# Fitting an antibody to a fibronectin type III domain

How can one antibody surface satisfy both polar strands and greasy loops? This site, on a fibronectin type III domain protein from Archangiaceae, offers backbone groups, serines and an aspartate alongside phenylalanines and leucines. Polar groups need partners when buried, while hydrocarbon needs a close fit.

Target sequence: MDNLGPTVAITSPANGSSVFLSTAIQATAADNNAVTQVVFYDGATVIGTDTSAPYSLNWSTLFVSKGQHTLTARATDSAGNVTTSAPVVVTVH

Starting antibody Fv: VH: EVQLVESGGGLIQPGGSLRLSCAASGLTIRKNVMHWVRQAPGKGLEWVSVLIHNGNTYYADSVKGRFTISRNNSKNTLYLQMNSLRAEDTAIYYCARDLNTDSDSWGQGTLVTVSS VL: DIQMTQSPSSVSASVGDRVTITCRASQGIDNYLAWYQQKPGKAPQLLIYAASSLQSGVPPRFSGSGSGTDFTLTITSLQPEDFASYYCQQYREFPSLTFGGGTKVEIK

The predicted pose of the binder on its target:
Amino acid sequence: MDNLGPTVAITSPANGSSVFLSTAIQATAADNNAVTQVVFYDGATVIGTDTSAPYSLNWSTLFVSKGQHTLTARATDSAGNVTTSAPVVVTVH
Amino acid sequence: EVQLVESGGGLIQPGGSLRLSCAASGLTIRKNVMHWVRQAPGKGLEWVSVLIHNGNTYYADSVKGRFTISRNNSKNTLYLQMNSLRAEDTAIYYCARDLNTDSDSWGQGTLVTVSS
Amino acid sequence: DIQMTQSPSSVSASVGDRVTITCRASQGIDNYLAWYQQKPGKAPQLLIYAASSLQSGVPPRFSGSGSGTDFTLTITSLQPEDFASYYCQQYREFPSLTFGGGTKVEIK
Repeated sequence: MDNLGPTVAITSPANGSSVFLSTAIQATAADNNAVTQVVFYDGATVIGTDTSAPYSLNWSTLFVSKGQHTLTARATDSAGNVTTSAPVVVTVH
Repeated sequence: EVQLVESGGGLIQPGGSLRLSCAASGLTIRKNVMHWVRQAPGKGLEWVSVLIHNGNTYYADSVKGRFTISRNNSKNTLYLQMNSLRAEDTAIYYCARDLNTDSDSWGQGTLVTVSS
Repeated sequence: DIQMTQSPSSVSASVGDRVTITCRASQGIDNYLAWYQQKPGKAPQLLIYAASSLQSGVPPRFSGSGSGTDFTLTITSLQPEDFASYYCQQYREFPSLTFGGGTKVEIK
């Protein structure tokens, strides 16, 4: 009956911001069923997985091309529901 | 406070193997880019290997095929498996986080001596 | 691999002196150059990244300049705690991160 997926959002960095060096990517995720993981993406590429709050990654921009990158986070709950966050577009210098 | 502590160094004969460990506190190894860097006694620094946060690994040519970087996330520990050791591998081995960034952090090192 | 040629290999200096250390890359590395300080018996510490950006807590007497192939670390008024070895390091050509040979700054 009530199979709502988790909520998930990238809270840092801000959409449209410029990033360089190591930049913390932070996300919030919540669900009526326990959130079991958050997977961070740069485009289609997995860049890290976090299985417990606080959901974060110390993302090194030294390993990616300069220019625009689209970050998303995907949260999975204990029932197997998956939600993808709104995209956050950053510019890597 | 970030702390990286290396262990597992010692004296070994050429052709031998050692595994180095780097125990971390104040950071989560899985969330960070992690490196090994070595310094021969009285000599300069030489980068050895990196494990990036998505799990990909890379090696300096001097150690490729002989050394393997890995981690155990549940123990929050980074490893360097060193096989087919040579005299020129004699060095202090440091583990380090996020070289060349504002998160750059180093351990105090562990000595490996390869001598016949 | 990109080779890093660092000079001089050592310098004897007095407190208050200006010290200049140079680093030359075998090919262009844009501004992907770091400077590390290593005090005797200690692990290296990052001083400068991106050729000219000071790491947090680094005194303003340290400065970095250059781009492309030629880079300079300058200490404008040498202090007792600055007697150490200094290394440049390129991080433009991943994964082969290369250090310079080092410069030992010694008290005269």

Numbering runs sequentially along each chain, without an antibody numbering scheme. All structures and outcomes are computed, and none has been tested experimentally. Each candidate is built from and compared with the baseline, the best design so far.

## Heavy-chain Ile52→Pro and His53→Asn

What follows from these neighboring replacements in CDR-H2?

Result: The calculation strongly disfavors them. In the baseline, Ile52 rests against target Phe63, while His53 hydrogen-bonds to the target's Ile47 backbone and touches Leu57. The candidate has no reliable pose, so any distortion by proline remains conjecture.

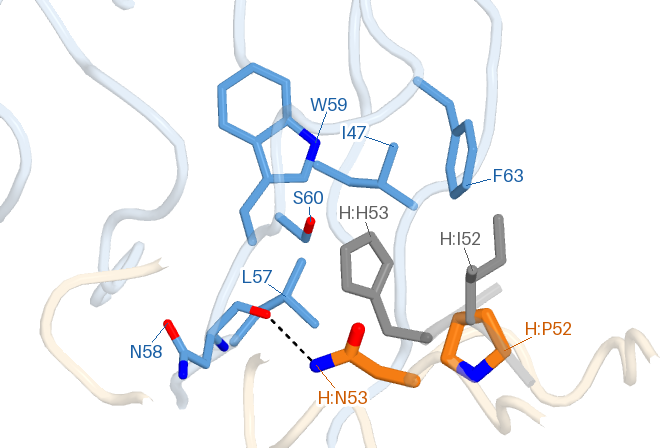
Heavy-chain Ile52→Pro and His53→Asn near target Ile47, Leu57 and Phe63, with old side chains gray, new ones orange and target residues blue. Only one of the repeated predictions is pictured each time, with dashes for its possible hydrogen bonds; only those that persist from model to model count as bonds in the text.

## Heavy-chain Lys31→Asp and His53→Leu

How do an acid in CDR-H1 and a hydrocarbon in CDR-H2 fare?

Result: The modelled interface deteriorates sharply, leaving no dependable placement. Lys31 ordinarily forms a salt bridge with target Asp50 and hydrogen bonds with Pro54, Ser56 and Asn58. Aspartate would plausibly repel Asp50, and leucine's side chain cannot hydrogen-bond.

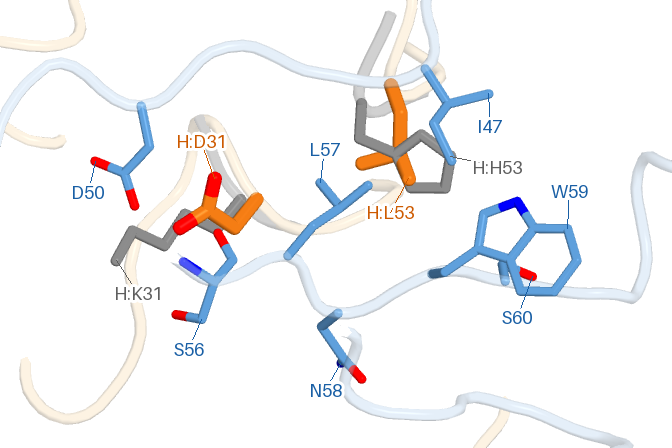
Heavy-chain Lys31→Asp and His53→Leu, laid onto the earlier pose, near target Ile47, Asp50 and Leu57.

## Heavy-chain His53→Ala and light-chain Tyr49→Val

What happens when two rings give way to smaller groups?

Result: This pair is heavily disfavored. The replacements remove histidine's polar ring and the framework tyrosine that covers target Phe20 and Leu21. With the pose uncertain, neither loss can be singled out.

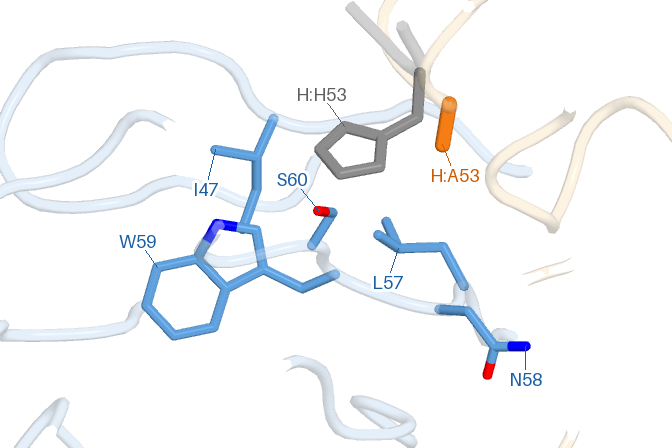
Heavy-chain His53→Ala near target Ile47 and Leu57.

## Heavy-chain His53→Thr and light-chain Tyr91→Leu

How does the site respond to branched side chains here?

Result: The modelled interface improves, and this becomes the baseline. Thr53 keeps the bond to the target's Ile47 backbone, and heavy-chain Asn54 gains backbone bonds to target Val46 and Ile47. Compact threonine may let the loop settle against that strand. In CDR-L3, Leu91 only grazes target Leu21 and Leu62, whereas tyrosine leaned on Leu62; the two replacements' contributions cannot be separated.

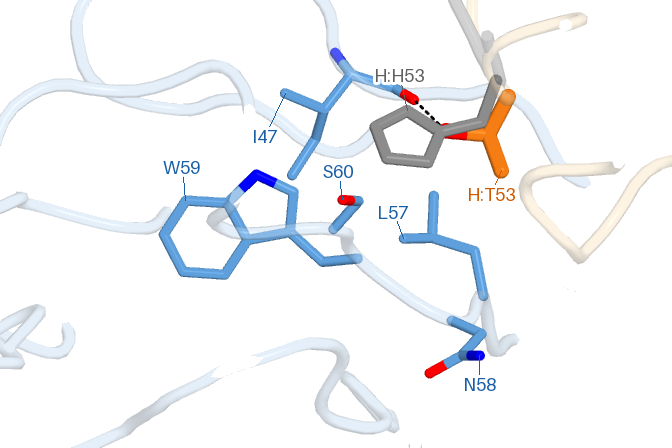
Heavy-chain His53→Thr near target Ile47 and Leu57.

## Light-chain Asn31→Trp and Tyr49→Trp

What does more aromatic surface do?

Result: The calculation finds little difference, and the baseline stays. Trp31 extends a glancing contact into packing on target Phe20 and His93, while Trp49 covers Phe20 and Leu21 as tyrosine did. However, heavy-chain Asp98 and Leu99 lose contacts with target Ser60, Leu21 and Ser22, perhaps cancelling the gain.

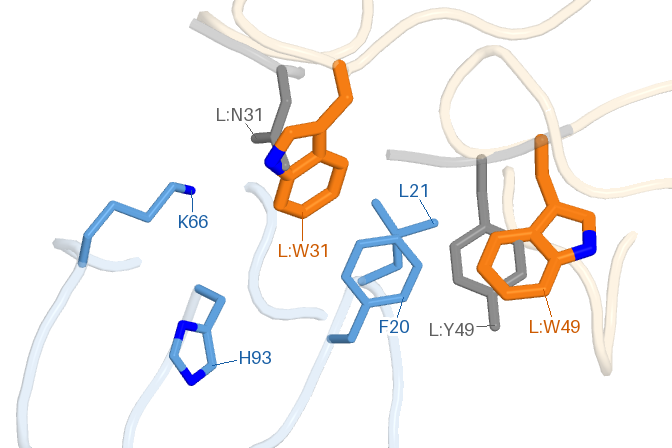
Light-chain Asn31→Trp and Tyr49→Trp near target Phe20, Leu21 and His93.

## Light-chain Asn31→Leu and Leu91→Tyr

What comes of pairing a CDR-L1 leucine with the original CDR-L3 tyrosine?

Result: The calculation disfavors the pair. Tyr91 sits more fully against target Leu21 and Leu62, but Leu31 finds no steady partner. Light-chain Tyr32 leaves target Phe20, and heavy-chain Leu99 leaves Leu21 and Ser22. These losses apparently outweigh the gains.

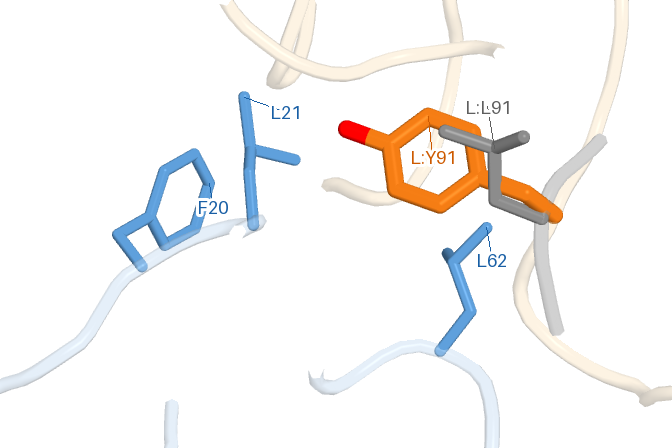
Light-chain Leu91→Tyr near target Phe20, Leu21 and Leu62.

## Heavy-chain Asn32→His and Thr53→Ser

What is the effect of exchanging polar residues for other polar residues?

Result: The modelled interface deteriorates severely, with no trustworthy pose. The baseline's Asn32 bonds to target Asn58, and its Thr53 to the Ile47 backbone. Serine retains a hydroxyl, so threonine's methyl may matter, or histidine may fit poorly.

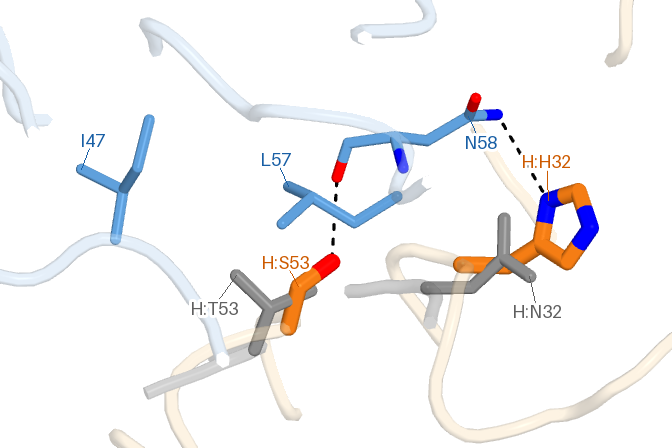
Heavy-chain Asn32→His and Thr53→Ser near target Ile47 and Asn58.

## Heavy-chain Asp98→Leu and light-chain Phe94→Pro

How do these replacements in the two CDR3 loops fare?

Result: They are favored and enter the baseline. Leu98 gives up aspartate's hydrogen bond to target Ser60, Pro94 takes over the packing on target Phe63, and heavy-chain Lys31 gains contact with target Leu57. Removing a charge or stiffening a loop might help, though the contacts do not settle it.

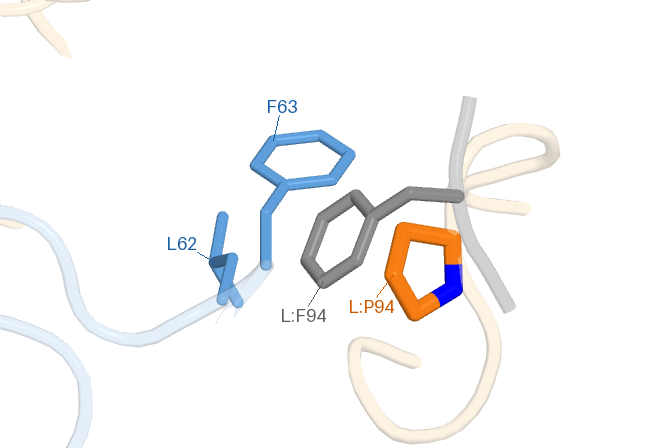
Light-chain Phe94→Pro near target Leu62 and Phe63.

## Heavy-chain Val33→Ala and Asp102→Gly

What follows from trimming CDR-H1 and CDR-H3?

Result: The modelled interface improves, and both replacements carry forward. Val33 pressed on target Ser60, whereas alanine just brushes Asn58 and Ser60; position 102 has no steady contact either way. Heavy-chain Lys31 and Thr101 gain hydrogen bonds to target Ser56 and Ser22, although heavy-chain Leu99 loses its own to Ser22. Less bulk may ease the approach.

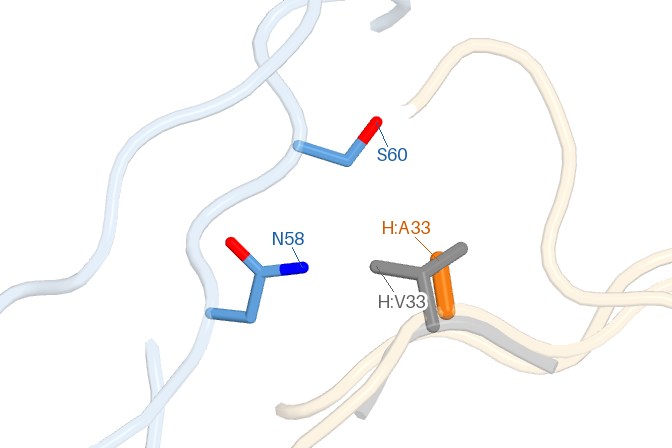
Heavy-chain Val33→Ala near target Asn58 and Ser60.

## Heavy-chain Arg30→Thr and light-chain Leu97→Gly

What happens when both side chains shorten?

Result: The candidate is disfavored. Arg30's salt bridge to target Asp50 disappears, as does Leu97's slight touch on target Leu62. The newly gained bonds to target Ser56 and Ser22 also go. Either replacement could be responsible; glycine may loosen CDR-L3.

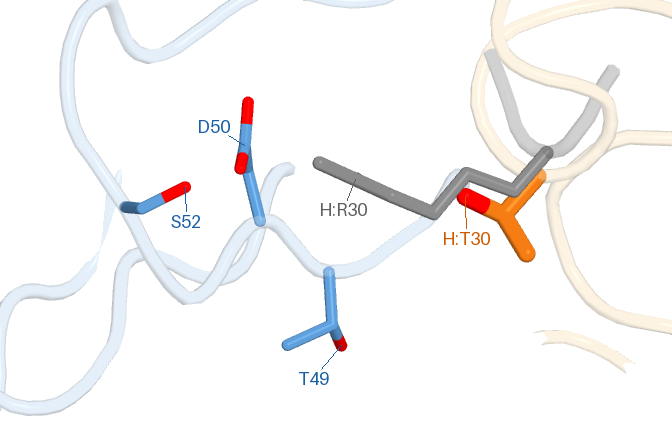
Heavy-chain Arg30→Thr near target Asp50.

## Heavy-chain Thr53→Phe and light-chain Ala50→Phe

How does the interface take a phenyl ring on each chain?

Result: It deteriorates greatly in the model. Phe53 spreads over target Ile47, Leu57, Trp59 and Ser60, and Phe50 adds target Leu21 to alanine's Phe20 contact. Yet heavy-chain positions 53 and 54 lose their bonds to the target's Val46–Ile47 backbone. Extra packing seems a poor exchange for that polar fit.

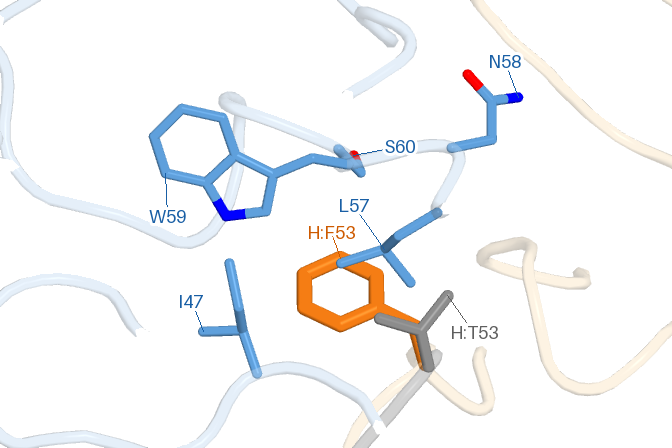
Heavy-chain Thr53→Phe near target Ile47, Leu57, Trp59 and Ser60.

## Heavy-chain Lys31→Arg and Ala33→Val

What do two conservative enlargements do?

Result: The calculation disfavors them. Arg31 keeps the salt bridge to target Asp50 and reaches the Ser52 backbone, but trades lysine's Ser56 hydrogen bond for packing. Val33 again presses on target Ser60. Crowding would agree with alanine's earlier showing, though neither comparison isolates position 33.

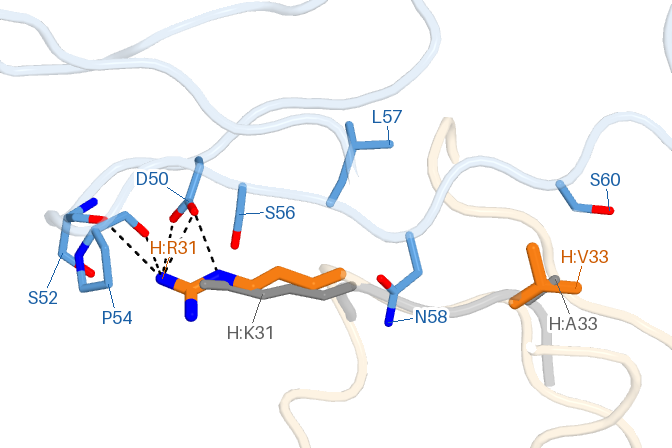
Heavy-chain Lys31→Arg and Ala33→Val near target Asp50, Ser52, Ser56 and Ser60.

## Heavy-chain Arg30→Tyr and light-chain Leu91→Tyr

How does a tyrosine on each chain compare?

Result: The modelled interface is about as good, and the baseline stands. Tyr30 replaces the salt bridge with a hydrogen bond and packing on target Asp50. Tyr91 covers target Leu21 and Leu62, while contacts with target Ser56 and Phe20 lapse elsewhere, suggesting an even trade.

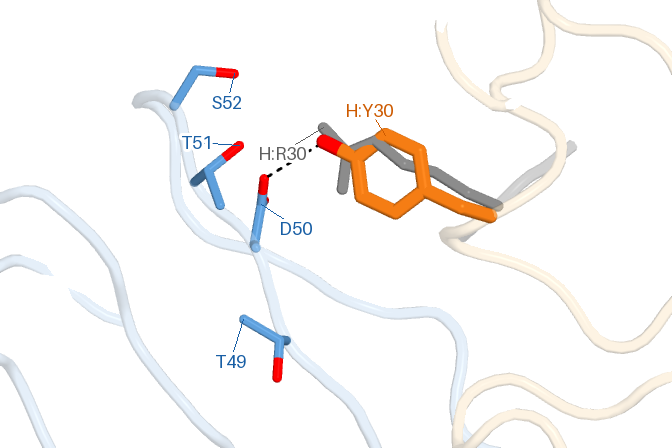
Heavy-chain Arg30→Tyr near target Asp50.

## Heavy-chain Arg30→Tyr and Asn32→Tyr

What if both tyrosines sit in CDR-H1?

Result: The calculation shows no clear preference, so neither is kept. Tyr30 bonds to target Asp50 and reaches Leu57, while Tyr32 lies against target Asn58 instead of hydrogen-bonding to it. Added packing may offset the bonds lost to target Pro54, Ser56 and Ser22.

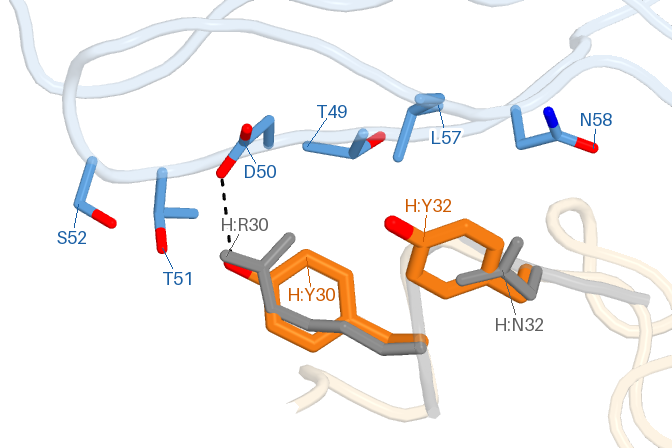
Heavy-chain Arg30→Tyr and Asn32→Tyr near target Asp50, Leu57 and Asn58.

## Heavy-chain Arg30→Ser and light-chain Ser96→Pro

What comes of a serine in CDR-H1 and another proline in CDR-L3?

Result: The pair is favored and becomes the baseline. Neither new residue steadily touches the target, and Arg30's salt bridge is gone. However, light-chain Pro95 and Leu97 now nestle against target Phe63 and Leu62, and heavy-chain Leu99 regains its bond to target Ser22. Proline may shape the loop for this patch, although its effect is not isolated.

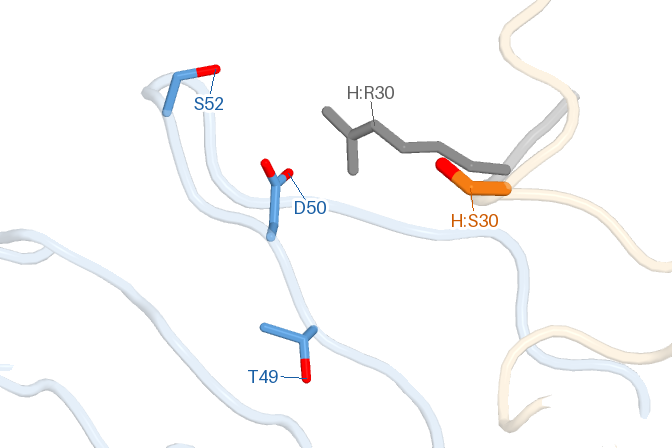
Heavy-chain Arg30→Ser near target Asp50.

## Heavy-chain Thr53→Asp and Thr101→Leu

How do an acid and a hydrocarbon compare with these threonines?

Result: The modelled interface deteriorates. Asp53 turns from the target's Ile47 backbone to Leu57 and the Ser60 backbone, and heavy-chain Asn54 loses its backbone pairing with Ile47. Leu101 touches target Thr23 and keeps a backbone bond to Ser22, but lacks threonine's additional bond there. Both hydroxyls may be useful.

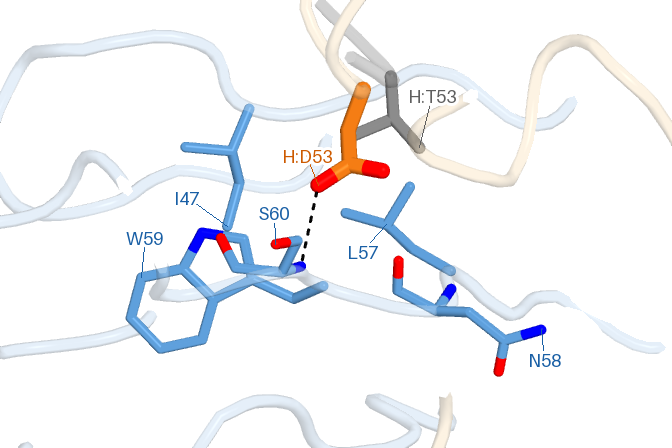
Heavy-chain Thr53→Asp near target Ile47, Leu57 and Ser60.

## What this target wants

The best design carries heavy-chain Arg30→Ser, Val33→Ala, His53→Thr, Asp98→Leu and Asp102→Gly, with light-chain Tyr91→Leu, Phe94→Pro and Ser96→Pro. The calculation strongly favors it over the start and models its interface confidently.

Final antibody Fv: VH: EVQLVESGGGLIQPGGSLRLSCAASGLTISKNAMHWVRQAPGKGLEWVSVLITNGNTYYADSVKGRFTISRNNSKNTLYLQMNSLRAEDTAIYYCARLLNTGSDSWGQGTLVTVSS VL: DIQMTQSPSSVSASVGDRVTITCRASQGIDNYLAWYQQKPGKAPQLLIYAASSLQSGVPPRFSGSGSGTDFTLTITSLQPEDFASYYCQQLREPPPLTFGGGTKVEIK

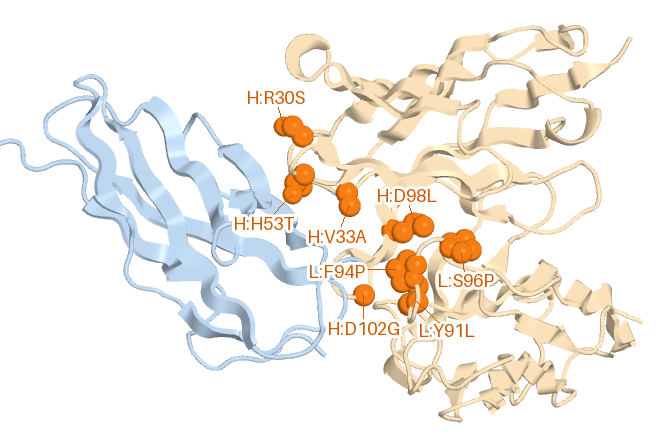
The final complex, with the target pale blue, the antibody pale orange and side chains that differ from the start as orange spheres.

Along the strands, the predictions favor precisely placed polar groups from the heavy chain: Lys31 at target Asp50, Asn32 and Asn100 at target Asn58, Thr53 and Asn54 along the target's Val46–Ile47 backbone, and Thr101 at target Ser22. A small residue appears to suit heavy-chain position 33, and the salt bridge from position 30 is dispensable.

At the target's loops, they favor snug nonpolar cover. Heavy-chain Val50, Ile52 and Tyr58 join a proline-rich CDR-L3 around target Phe63. Heavy-chain Leu99 and light-chain Leu97 meet target Leu62, while light-chain Tyr32, Ala50 and Leu91 cover target Phe20 and Leu21.

Since every candidate pairs two replacements, single-position advice remains an inference. The predictions argue against an acid facing target Asp50, against side chains at heavy-chain position 53 that abandon the Ile47 backbone, and against adding bulk at the expense of existing hydrogen bonds.